The target was a response regulator receiver domain-containing protein from Flavobacteriaceae: MTPIILVDDQPIANFITKKLLEIEGYKDNVKDYTDALIALELAKSESEAIIFLDLNMPVMSGWDFLEEMKKLGLSHKTIILSSSTSKLDIEKAKQYPCVVEYIVKPLNKIKLSKISPYLKTG

The starting binder was an antibody Fv: VH: QVQLVQSGAEVKKPGASVKVSCKASGYTFTGHPIHWVRQAPGQGLEWMGYINPKRGNAKYNEKFKGKATMTSDTSASTAYMELSSLRSDDTAVYYCARDGDTSPFLAYWGQGTTVTVSS VL: DIVMTQSPSTLSASVGDRVTITCKASQSVIFGLAWYQQKPGKAPKLLISDASKLQSGVPSRFSGSGSGTEFTLTISSLQPDDFATYFCQQLSYYGMTFGQGTKLEIK

Predicted complex (target, then binder):
């Protein structure tokens, strides 16, 4: 099935998101990474993936990740999951067609239900 | 087996600083963050933050921003926590701790370092 | 922040008793609750992760249950070695919070 790739430099954030996805029935093929470069390598090898992407990461930000996806021609559905409530960030996210949703942390069942159509397609 | 060994007890005067070390062994140091937890005399446990040695970034409990600085030295498999501008209410035992192999709960603990701040 | 409130603050019980310690969260937690035992002068010891997952080497008389905002630690038959302070702890995207502790005194 289509992998779900969690990209967040905070291990606790990845753990909580992974557990929430498992509880809601998405337990197969969820992979989490604290290193965005390693996550990008996986994304390159997958024909289809769903990405949960934090913005504020050292070395390679979520914005840098999106730019690399664009350069590589990757169109994986991407859900931004970030602490940022900045209107500038929300508007900037709209410039990336692969970004299907911007979710402010914390992720919860209600917020997850709003994006479930993207997760069911794989 | 995972072990965390902390530096010895410290007695400091108000206004000084202290740097507590936590030497890790028995696992790949960069694979797990090191957390710091304090316990004032007769009090409960208080999470201070962590250092992620793989990326060199720290996350702090808001209460300790500006008071604590968390760093690591990957070549020495050692995490550090420095307290600045010490006050008497900084007197506590400070623990380092590592998460479990498959969960983020604190499965491995150092022996604690007592920091006493008195004039 | 999520506030973790433990009850009771102090519990006195006899060897062989079944005891229960409760931890309430101010908001619902996502499978992020653990229980720790701390004996005087020692570091805390993780007993239970993910509300009910017993850690290796922990006696089977310890069990945990609960979800949402209310969680319990149960000792089915209290032993002298169980004299300690017990802490619950939650995880969130923003870090960790401990309950204030429950001191278990054995008669």
């Amino acid at each position: 099935m289509t992998p779900i790739i969690l990209v967040d430099d905070q291990p606790i954030a990845n753990f909580i998101t992974k557990k929430l996805l498992e509880i809601e029935g998405y337990k197969d093929n969820v992979k989490d990474y604290t290193d965005a470069l390693i996550a990008l390598e996986l994304a390159k090898s997958e024909s289809e993936a769903i990405i949960f992407l934090d913005l504020n990461m050292p070395v390679m930000s979520g914005w840098d990740f999106l730019e690399e996806m664009k350069k590589l021609g990757l169109s994986h559905k991407t859900i931004i999951l970030s602490s940022s409530t900045s209107k500038l960030d929300i508007e900037k996210a709209k410039q990336y067609p692969c970004v299907v949703e911007y979710i402010v942390k914390p992720l919860n069942k209600i917020k997850l239900s709003k994006i479930s159509p993207y997760l069911k397609t794989g | 087996q995972v072990q965390l060994v902390q530096s010895g007890a410290e007695v400091k005067k108000p206004g000084a600083s202290v740097k507590v070390s936590c030497k890790a062994s028995g696992y790949t140091f960069t694979g797990h963050p090191i957390h710091w937890v304090r316990q004032a005399p007769g009090q409960g446990l208080e999470w201070m933050g962590y250092i992620n040695p793989k990326r060199g970034n720290a996350k702090y409990n808001e209460k300790f921003k500006g008071k604590a600085t968390m760093t690591s030295d990957t070549s020495a498999s050692t995490a550090y926590m420095e307290l600045s501008s010490l006050r008497s209410d900084d007197t506590a035992v400070y623990y380092c701790a590592r998460d479990g192999d498959t969960s983020p709960f604190l499965a491995y603990w150092g022996q604690g370092t007592t920091v006493t701040v008195s004039s | 922040d999520i506030v973790m409130t433990q009850s009771p603050s102090t519990l006195s019980a006899s060897v062989g008793d079944r005891v229960t310690i409760t931890c309430k969260a101010s908001q619902s937690v996502i499978f992020g609750l653990a229980w720790y035992q701390q004996k005087p002068g020692k570091a805390p010891k993780l007993l239970i992760s993910d509300a009910s997952k017993l850690q290796s080497g922990v006696p089977s008389r310890f069990s945990g249950s609960g979800s949402g905002t209310e969680f319990t630690l149960t000792i089915s038959s209290l032993q002298p070695d169980d004299f300690a302070t017990y802490f619950c702890q939650q995880l969130s995207y923003y870090g960790m919070t401990f309950g204030q502790g429950t001191k278990l005194e054995i008669k």

The site centered on a target helix carrying Pro11, Ile12, Phe15, Ile16 and Lys19, beside a loop running through Lys105, Pro106 and Leu107. VH covered the beginning of the helix and nearby loops, while VL lay farther along it and reached the Lys105 loop. Binder residues are marked VH or VL throughout, with sequential numbering along each chain, and unmarked residues belong to the target. Every complex was modeled, so structures and outcomes alike are predictions rather than measurements.

## Candidate 1: VH R55K

Each candidate was compared with the parent sequence, meaning the best design so far. The first carried VH R55K in CDR-H2 and was about level by the score. The arginine had formed a salt bridge with Asp35, hydrogen-bonded to the Pro58 backbone and rested against Val59. Lysine kept only the contact with Asp35, salt bridge included, suggesting that the others added little. The parent sequence stayed.

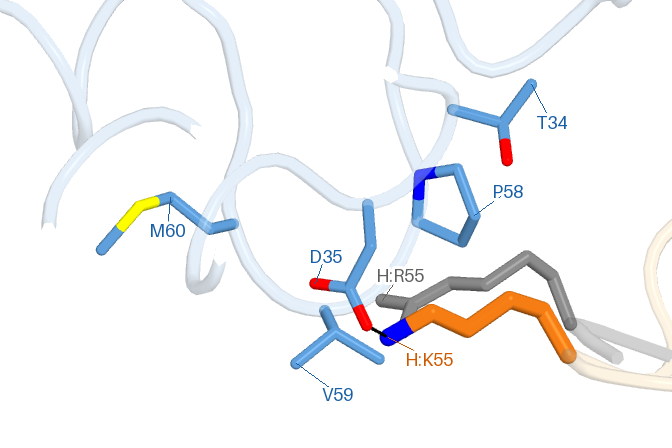
VH R55K, with the old side chain in gray, the new in orange, and target residues including Asp35, Pro58 and Val59 in blue. Throughout, dashed lines are the polar contacts of just the one model drawn; the discussion ignores those that don't recur across predictions.

## Candidate 2: VH T102F

VH T102F, in CDR-H3, was inferior by the score and was dropped. Threonine had only grazed Phe15, and with phenylalanine the binder could not be placed reliably. The ring may have been too bulky for the loop, but the contacts did not establish a cause.

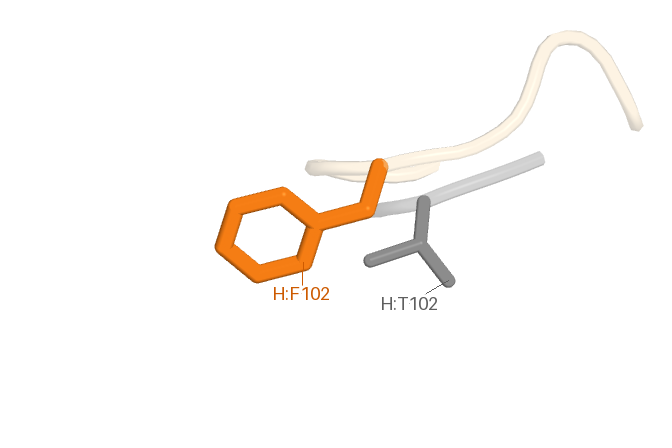
VH T102F, with no target residue near enough to be drawn.

## Candidate 3: Both CDR3 loops

Combining VH P104L with VL L91F, Y93Q and Y94S gave a design far inferior by the score, and none was kept. VH Pro104 and VL Leu91 had both pressed against Phe15. VL Tyr93 had spanned the helix and the Lys105 loop, and VL Tyr94 had hydrogen-bonded to the Lys105 backbone. No dependable complex emerged, and the loss could not be assigned to any one mutation.

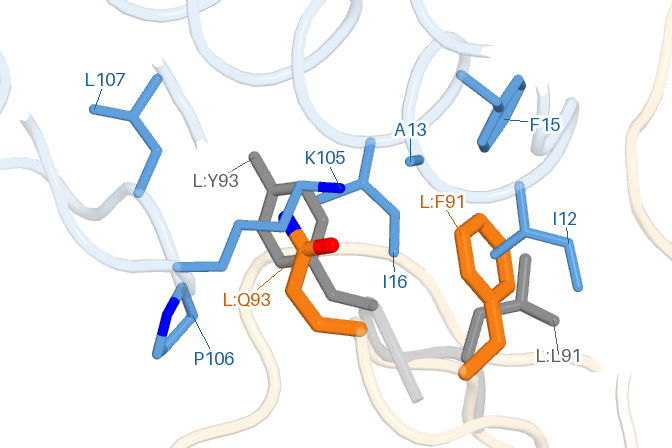
VL Y93Q and L91F overlaid on the parent pose, near target Phe15, Ile16 and Lys105 through Leu107.

## Candidate 4: VL G32F

VL G32F, in CDR-L1, was far superior by the score. Glycine had made no lasting contact, whereas phenylalanine lay against Phe15, Ile16 and Lys19. VL Leu91 also reached Ile12, although VL Asp50 lost its salt bridge to Lys19. The ring probably covered enough nonpolar helix surface to outweigh that loss. This became the parent sequence.

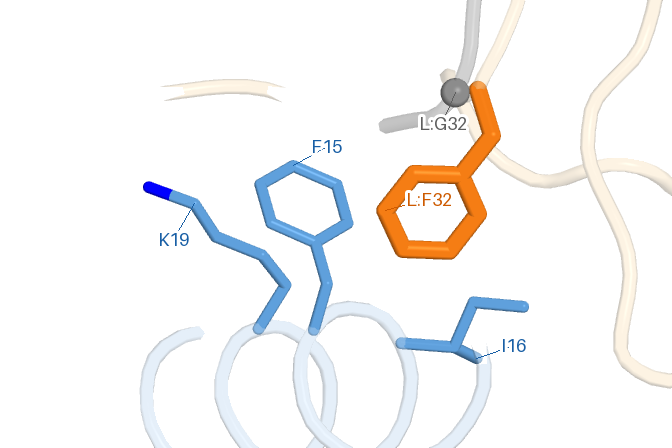
VL G32F beside target Phe15, Ile16 and Lys19.

## Candidate 5: VH F105Y

Adding a hydroxyl in CDR-H3 through VH F105Y proved superior by the score. Phenylalanine had not consistently reached the target, but tyrosine settled against Phe15. VH Pro104 gained contact with Ile12, while VH Arg55 lost its hydrogen bond to Pro58. The hydroxyl made no hydrogen bond to the target, so improved packing seemed the likelier explanation. The mutation was carried forward.

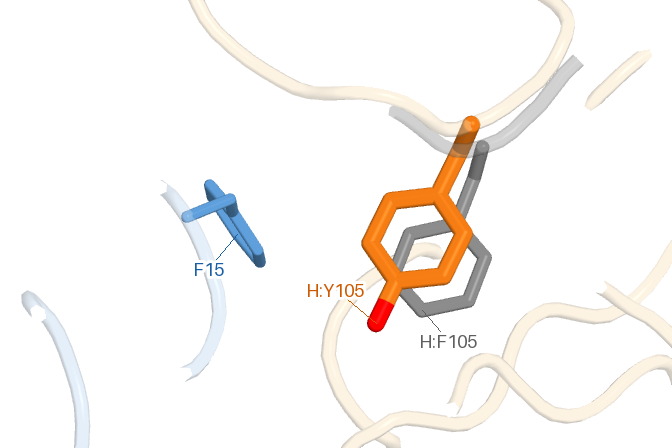
VH F105Y beside target Phe15.

## Candidate 6: VL I30E

VL I30E, in CDR-L1, left the score essentially unchanged and was not adopted. Isoleucine had skimmed Leu20, and glutamate made fuller contact with it, presumably through its methylene groups. The position appeared to tolerate a charge without profiting from it.

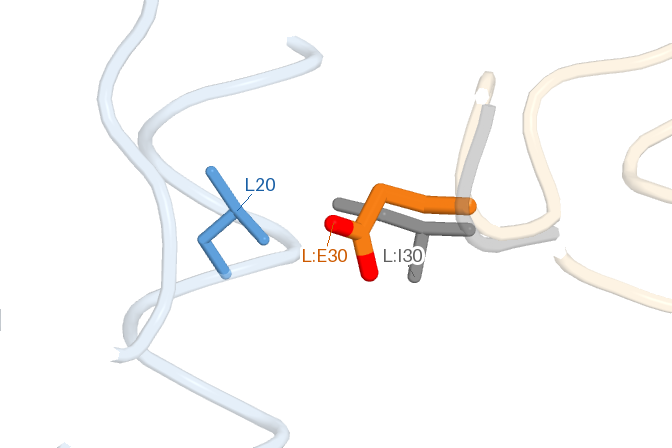
VL I30E beside target Leu20.

## Candidate 7: Mutations in four loops

VH H32F and R55N, together with VL I30E and Y94E, were superior by the score, and all entered the parent sequence. VH position 32 had no stable contact before or after. VH Asn55 gave up arginine's hold on Asp35 and Val59 and merely brushed Asp9 and Thr34. VL Glu30 leaned on Leu20, and VL Glu94 lost the hydrogen bond to the Lys105 backbone.

Elsewhere, VH Tyr50 gained packing against Pro11 and Ile12, and VL Phe32 reached Leu20. A closer fit along the helix may have repaid the lost polar contacts. No single mutation could be credited, and VL I30E alone had been neutral.

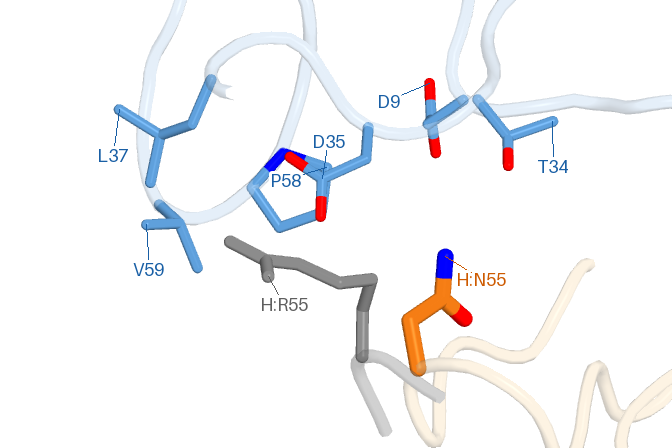
VH R55N among target Asp9, Thr34, Asp35 and Val59.

## Candidate 8: CDR-H2 and both CDR3 loops

With VH Y50H, N57M and T102V plus VL Y93E, the design was far inferior by the score and was set aside. VH His50 lost tyrosine's contacts with Pro11 and Ile12, and VH Pro33 also left Pro11. VL Glu93 retained some packing and hydrogen-bonded to the Leu107 backbone, but no longer lay against Leu81 or Leu107 or bonded to Thr17.

VH Val102 still only grazed Phe15. VH Met57 rested on Pro58 and VL Glu30 engaged Lys109, but these gains apparently could not offset the losses around the two tyrosines.

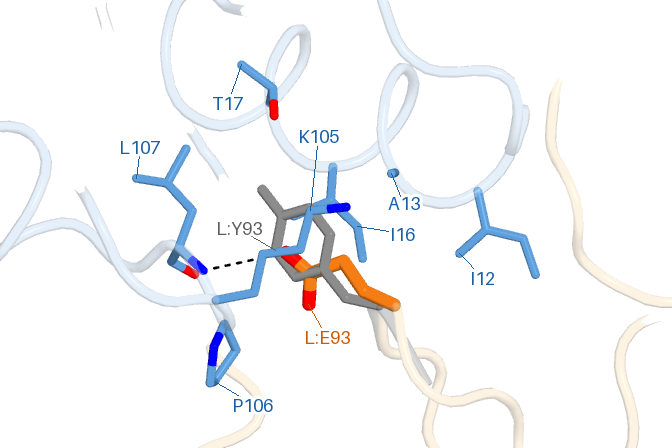
VL Y93E among target Ala13, Ile16, Thr17 and Lys105 through Leu107.

## Candidate 9: VL S92Y

In CDR-L3, VL S92Y came out inferior by the score and was not kept. Serine had lightly touched Ile12 and Ile16. Tyrosine lay against Ile16 and Pro106 and hydrogen-bonded to the Leu107 backbone, while VL Met96 reached Ile12. However, VH Tyr50 lost Pro11 and Ile12, and VL Leu91 lost Phe15. The larger side chain may have won its local contacts by shifting the rest of the interface.

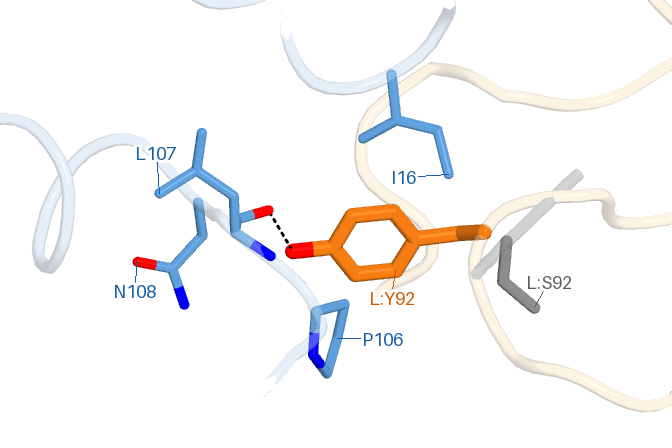
VL S92Y near target Ile16, Pro106, Leu107 and Asn108.

## Candidate 10: VH S103E

VH S103E, in CDR-H3, was comparable by the score, so the parent sequence stood. Glutamate sat against Phe15 as serine had, and VH Tyr50 lost contact with Ile12. The new charge formed no salt bridge with the target, which may explain why it added nothing.

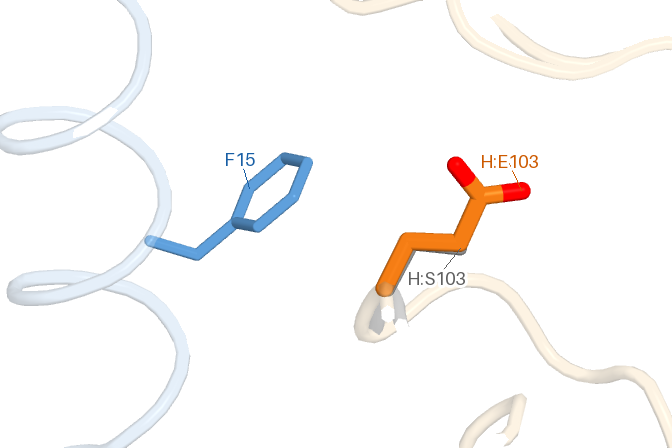
VH S103E beside target Phe15.

## Candidate 11: CDR-H2 and the VL loops

VH Y50K joined VL F32L, D50Y and Y93N in a candidate that was far inferior by the score and was discarded. In the parent sequence, VH Tyr50 had covered Pro11 and Ile12, VL Phe32 the middle of the helix, and VL Tyr93 the region between helix and loop. VL Asp50 had by then regained its salt bridge to Lys19. The variant had no trustworthy placement, plausibly because so many supports went together, though their separate shares remained unknown.

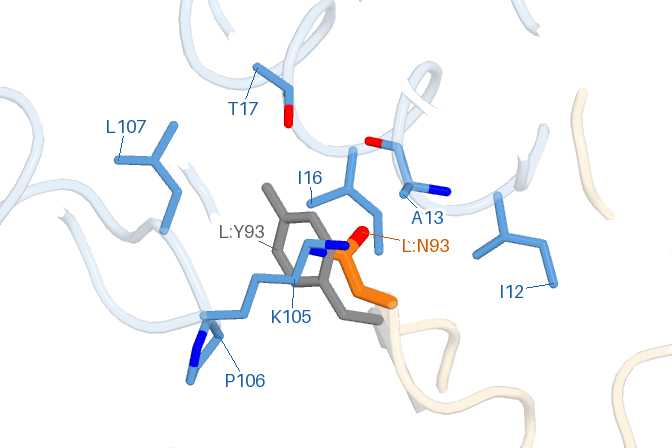
VL Y93N overlaid on the parent pose, near target Ala13, Ile16, Thr17 and Lys105 through Leu107.

## Candidate 12: Paired CDR3 mutations

The combination of VH S103N and Y105S with VL S92K and Y93F was far inferior by the score and went no further. Both VH positions had contacted Phe15, VL Ser92 had skimmed Ile12 and Ile16, and VL Tyr93 had hydrogen-bonded to Thr17. The new complex was too uncertain to read. Losing a ring at Phe15, removing the VL tyrosine's hydroxyl and placing a charge near nonpolar residues were all possible causes.

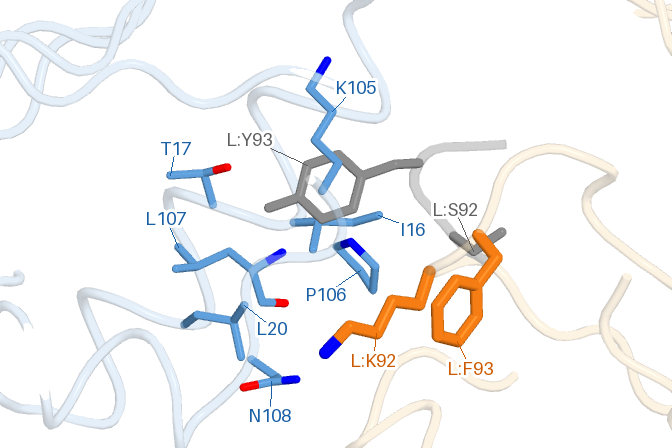
VL Y93F and S92K overlaid on the parent pose, near target Ile16, Thr17, Leu20 and Lys105 through Asn108.

## Candidate 13: VL F32H

Exchanging one CDR-L1 ring for another, VL F32H, was far inferior by the score. Phenylalanine had covered Phe15, Ile16, Lys19 and Leu20, while histidine held only Ile16. VH Tyr50 also lost Ile12, VL Tyr93 lost Leu81, and the VL Asp50 salt bridge to Lys19 broke. A smaller, more polar ring seemed poorly suited to this largely hydrophobic patch, and phenylalanine stayed.

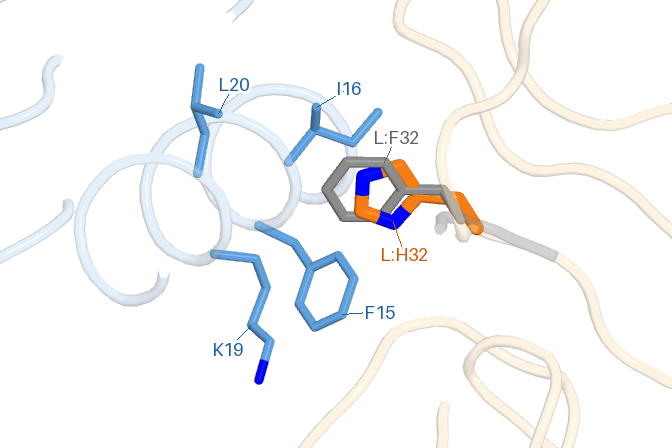
VL F32H beside target Phe15, Ile16, Lys19 and Leu20.

## Candidate 14: VH S103M

By the score, VH S103M in CDR-H3 roughly tied with the parent sequence, which was retained. Methionine contacted Phe15 just as serine and glutamate had. With such different side chains faring alike, this position appeared permissive.

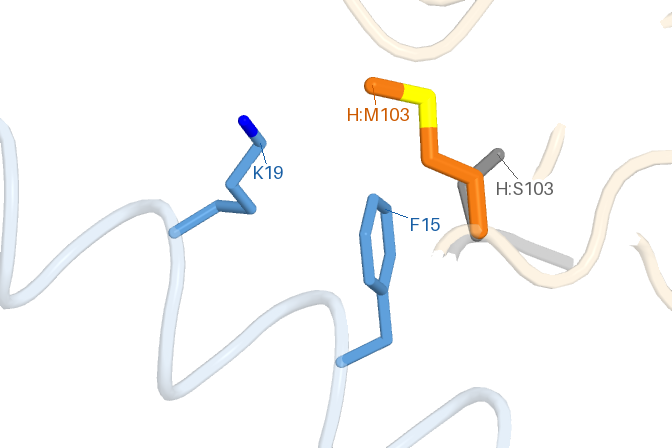
VH S103M near target Phe15 and Lys19.

## Candidate 15: VL S92G

Removing a CDR-L3 side chain with VL S92G made no appreciable difference to the score, and serine remained. Glycine kept the same faint contact with Ile12 and Ile16. Set beside the tyrosine result, this suggested that staying small mattered more here than having a hydroxyl.

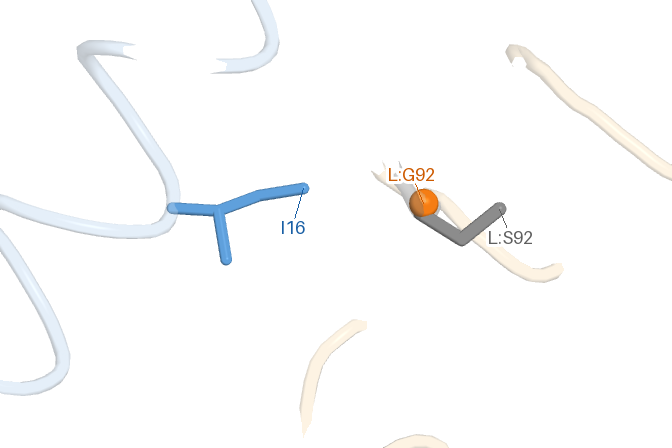
VL S92G beside target Ile16.

## Candidate 16: VL Y93T

VL Y93T, in CDR-L3, was inferior by the score and was not adopted. Threonine still met Ala13 and Lys105, but lost Ile16, Leu81, Pro106, Leu107 and the hydrogen bond to Thr17. VH Tyr50 also slipped off Ile12. As the only isolated change at this position, it suggested that a short hydroxyl-bearing side chain could not replace tyrosine's reach.

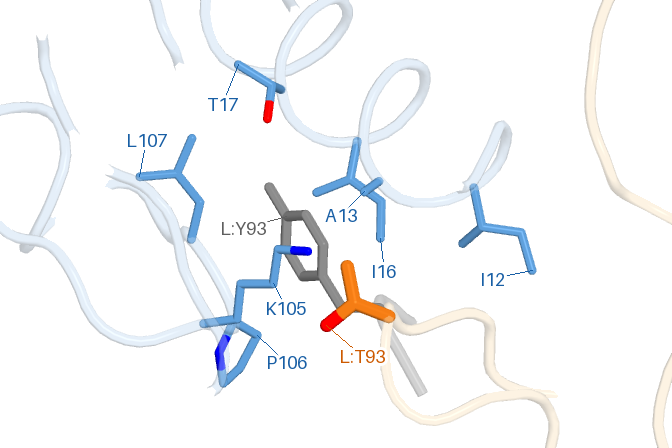
VL Y93T among target Ala13, Ile16, Thr17 and Lys105 through Leu107.

## What the predictions favored

The best design overall was candidate 7: VH: QVQLVQSGAEVKKPGASVKVSCKASGYTFTGFPIHWVRQAPGQGLEWMGYINPKNGNAKYNEKFKGKATMTSDTSASTAYMELSSLRSDDTAVYYCARDGDTSPYLAYWGQGTTVTVSS VL: DIVMTQSPSTLSASVGDRVTITCKASQSVEFFLAWYQQKPGKAPKLLISDASKLQSGVPSRFSGSGSGTEFTLTISSLQPDDFATYFCQQLSYEGMTFGQGTKLEIK

It carried VH H32F, R55N and F105Y with VL I30E, G32F and Y94E. It was far superior to the start by the score, and its interface was predicted with confidence.

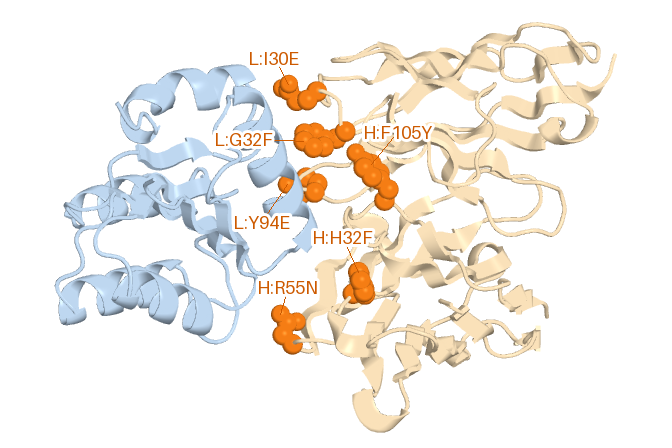
The whole final complex, with the target in pale blue, the binder in pale orange and side chains that differ from the start as orange spheres.

The predictions favored aromatic coverage of the target's nonpolar helix face. The clearest case was VL position 32, where phenylalanine spanned Phe15, Ile16, Lys19 and Leu20 and far outdid glycine or histidine. They also favored tyrosine at VL 93, bridging helix and loop while bonding to Thr17, and tyrosine at VH 105, against Phe15.

VH Pro33, Tyr50 and Pro104 and VL Leu91 completed the packing around Pro11, Ile12 and Phe15, and VL Phe31 covered Lys19 and Ile23. VH Lys59 hydrogen-bonded to Gln10, and VL Asp50 paired with Lys19. None of these was tested alone. VH 55, VH 103 and VL 30 tolerated the single substitutions tried.

For predicted binding, the things to avoid were bulky rings at VL 92 or VH 102 and smaller, polar replacements for the central aromatics. The models preferred a small residue at VL 92, with VL Phe32, VL Tyr93 and VH Tyr105 seated together against the helix.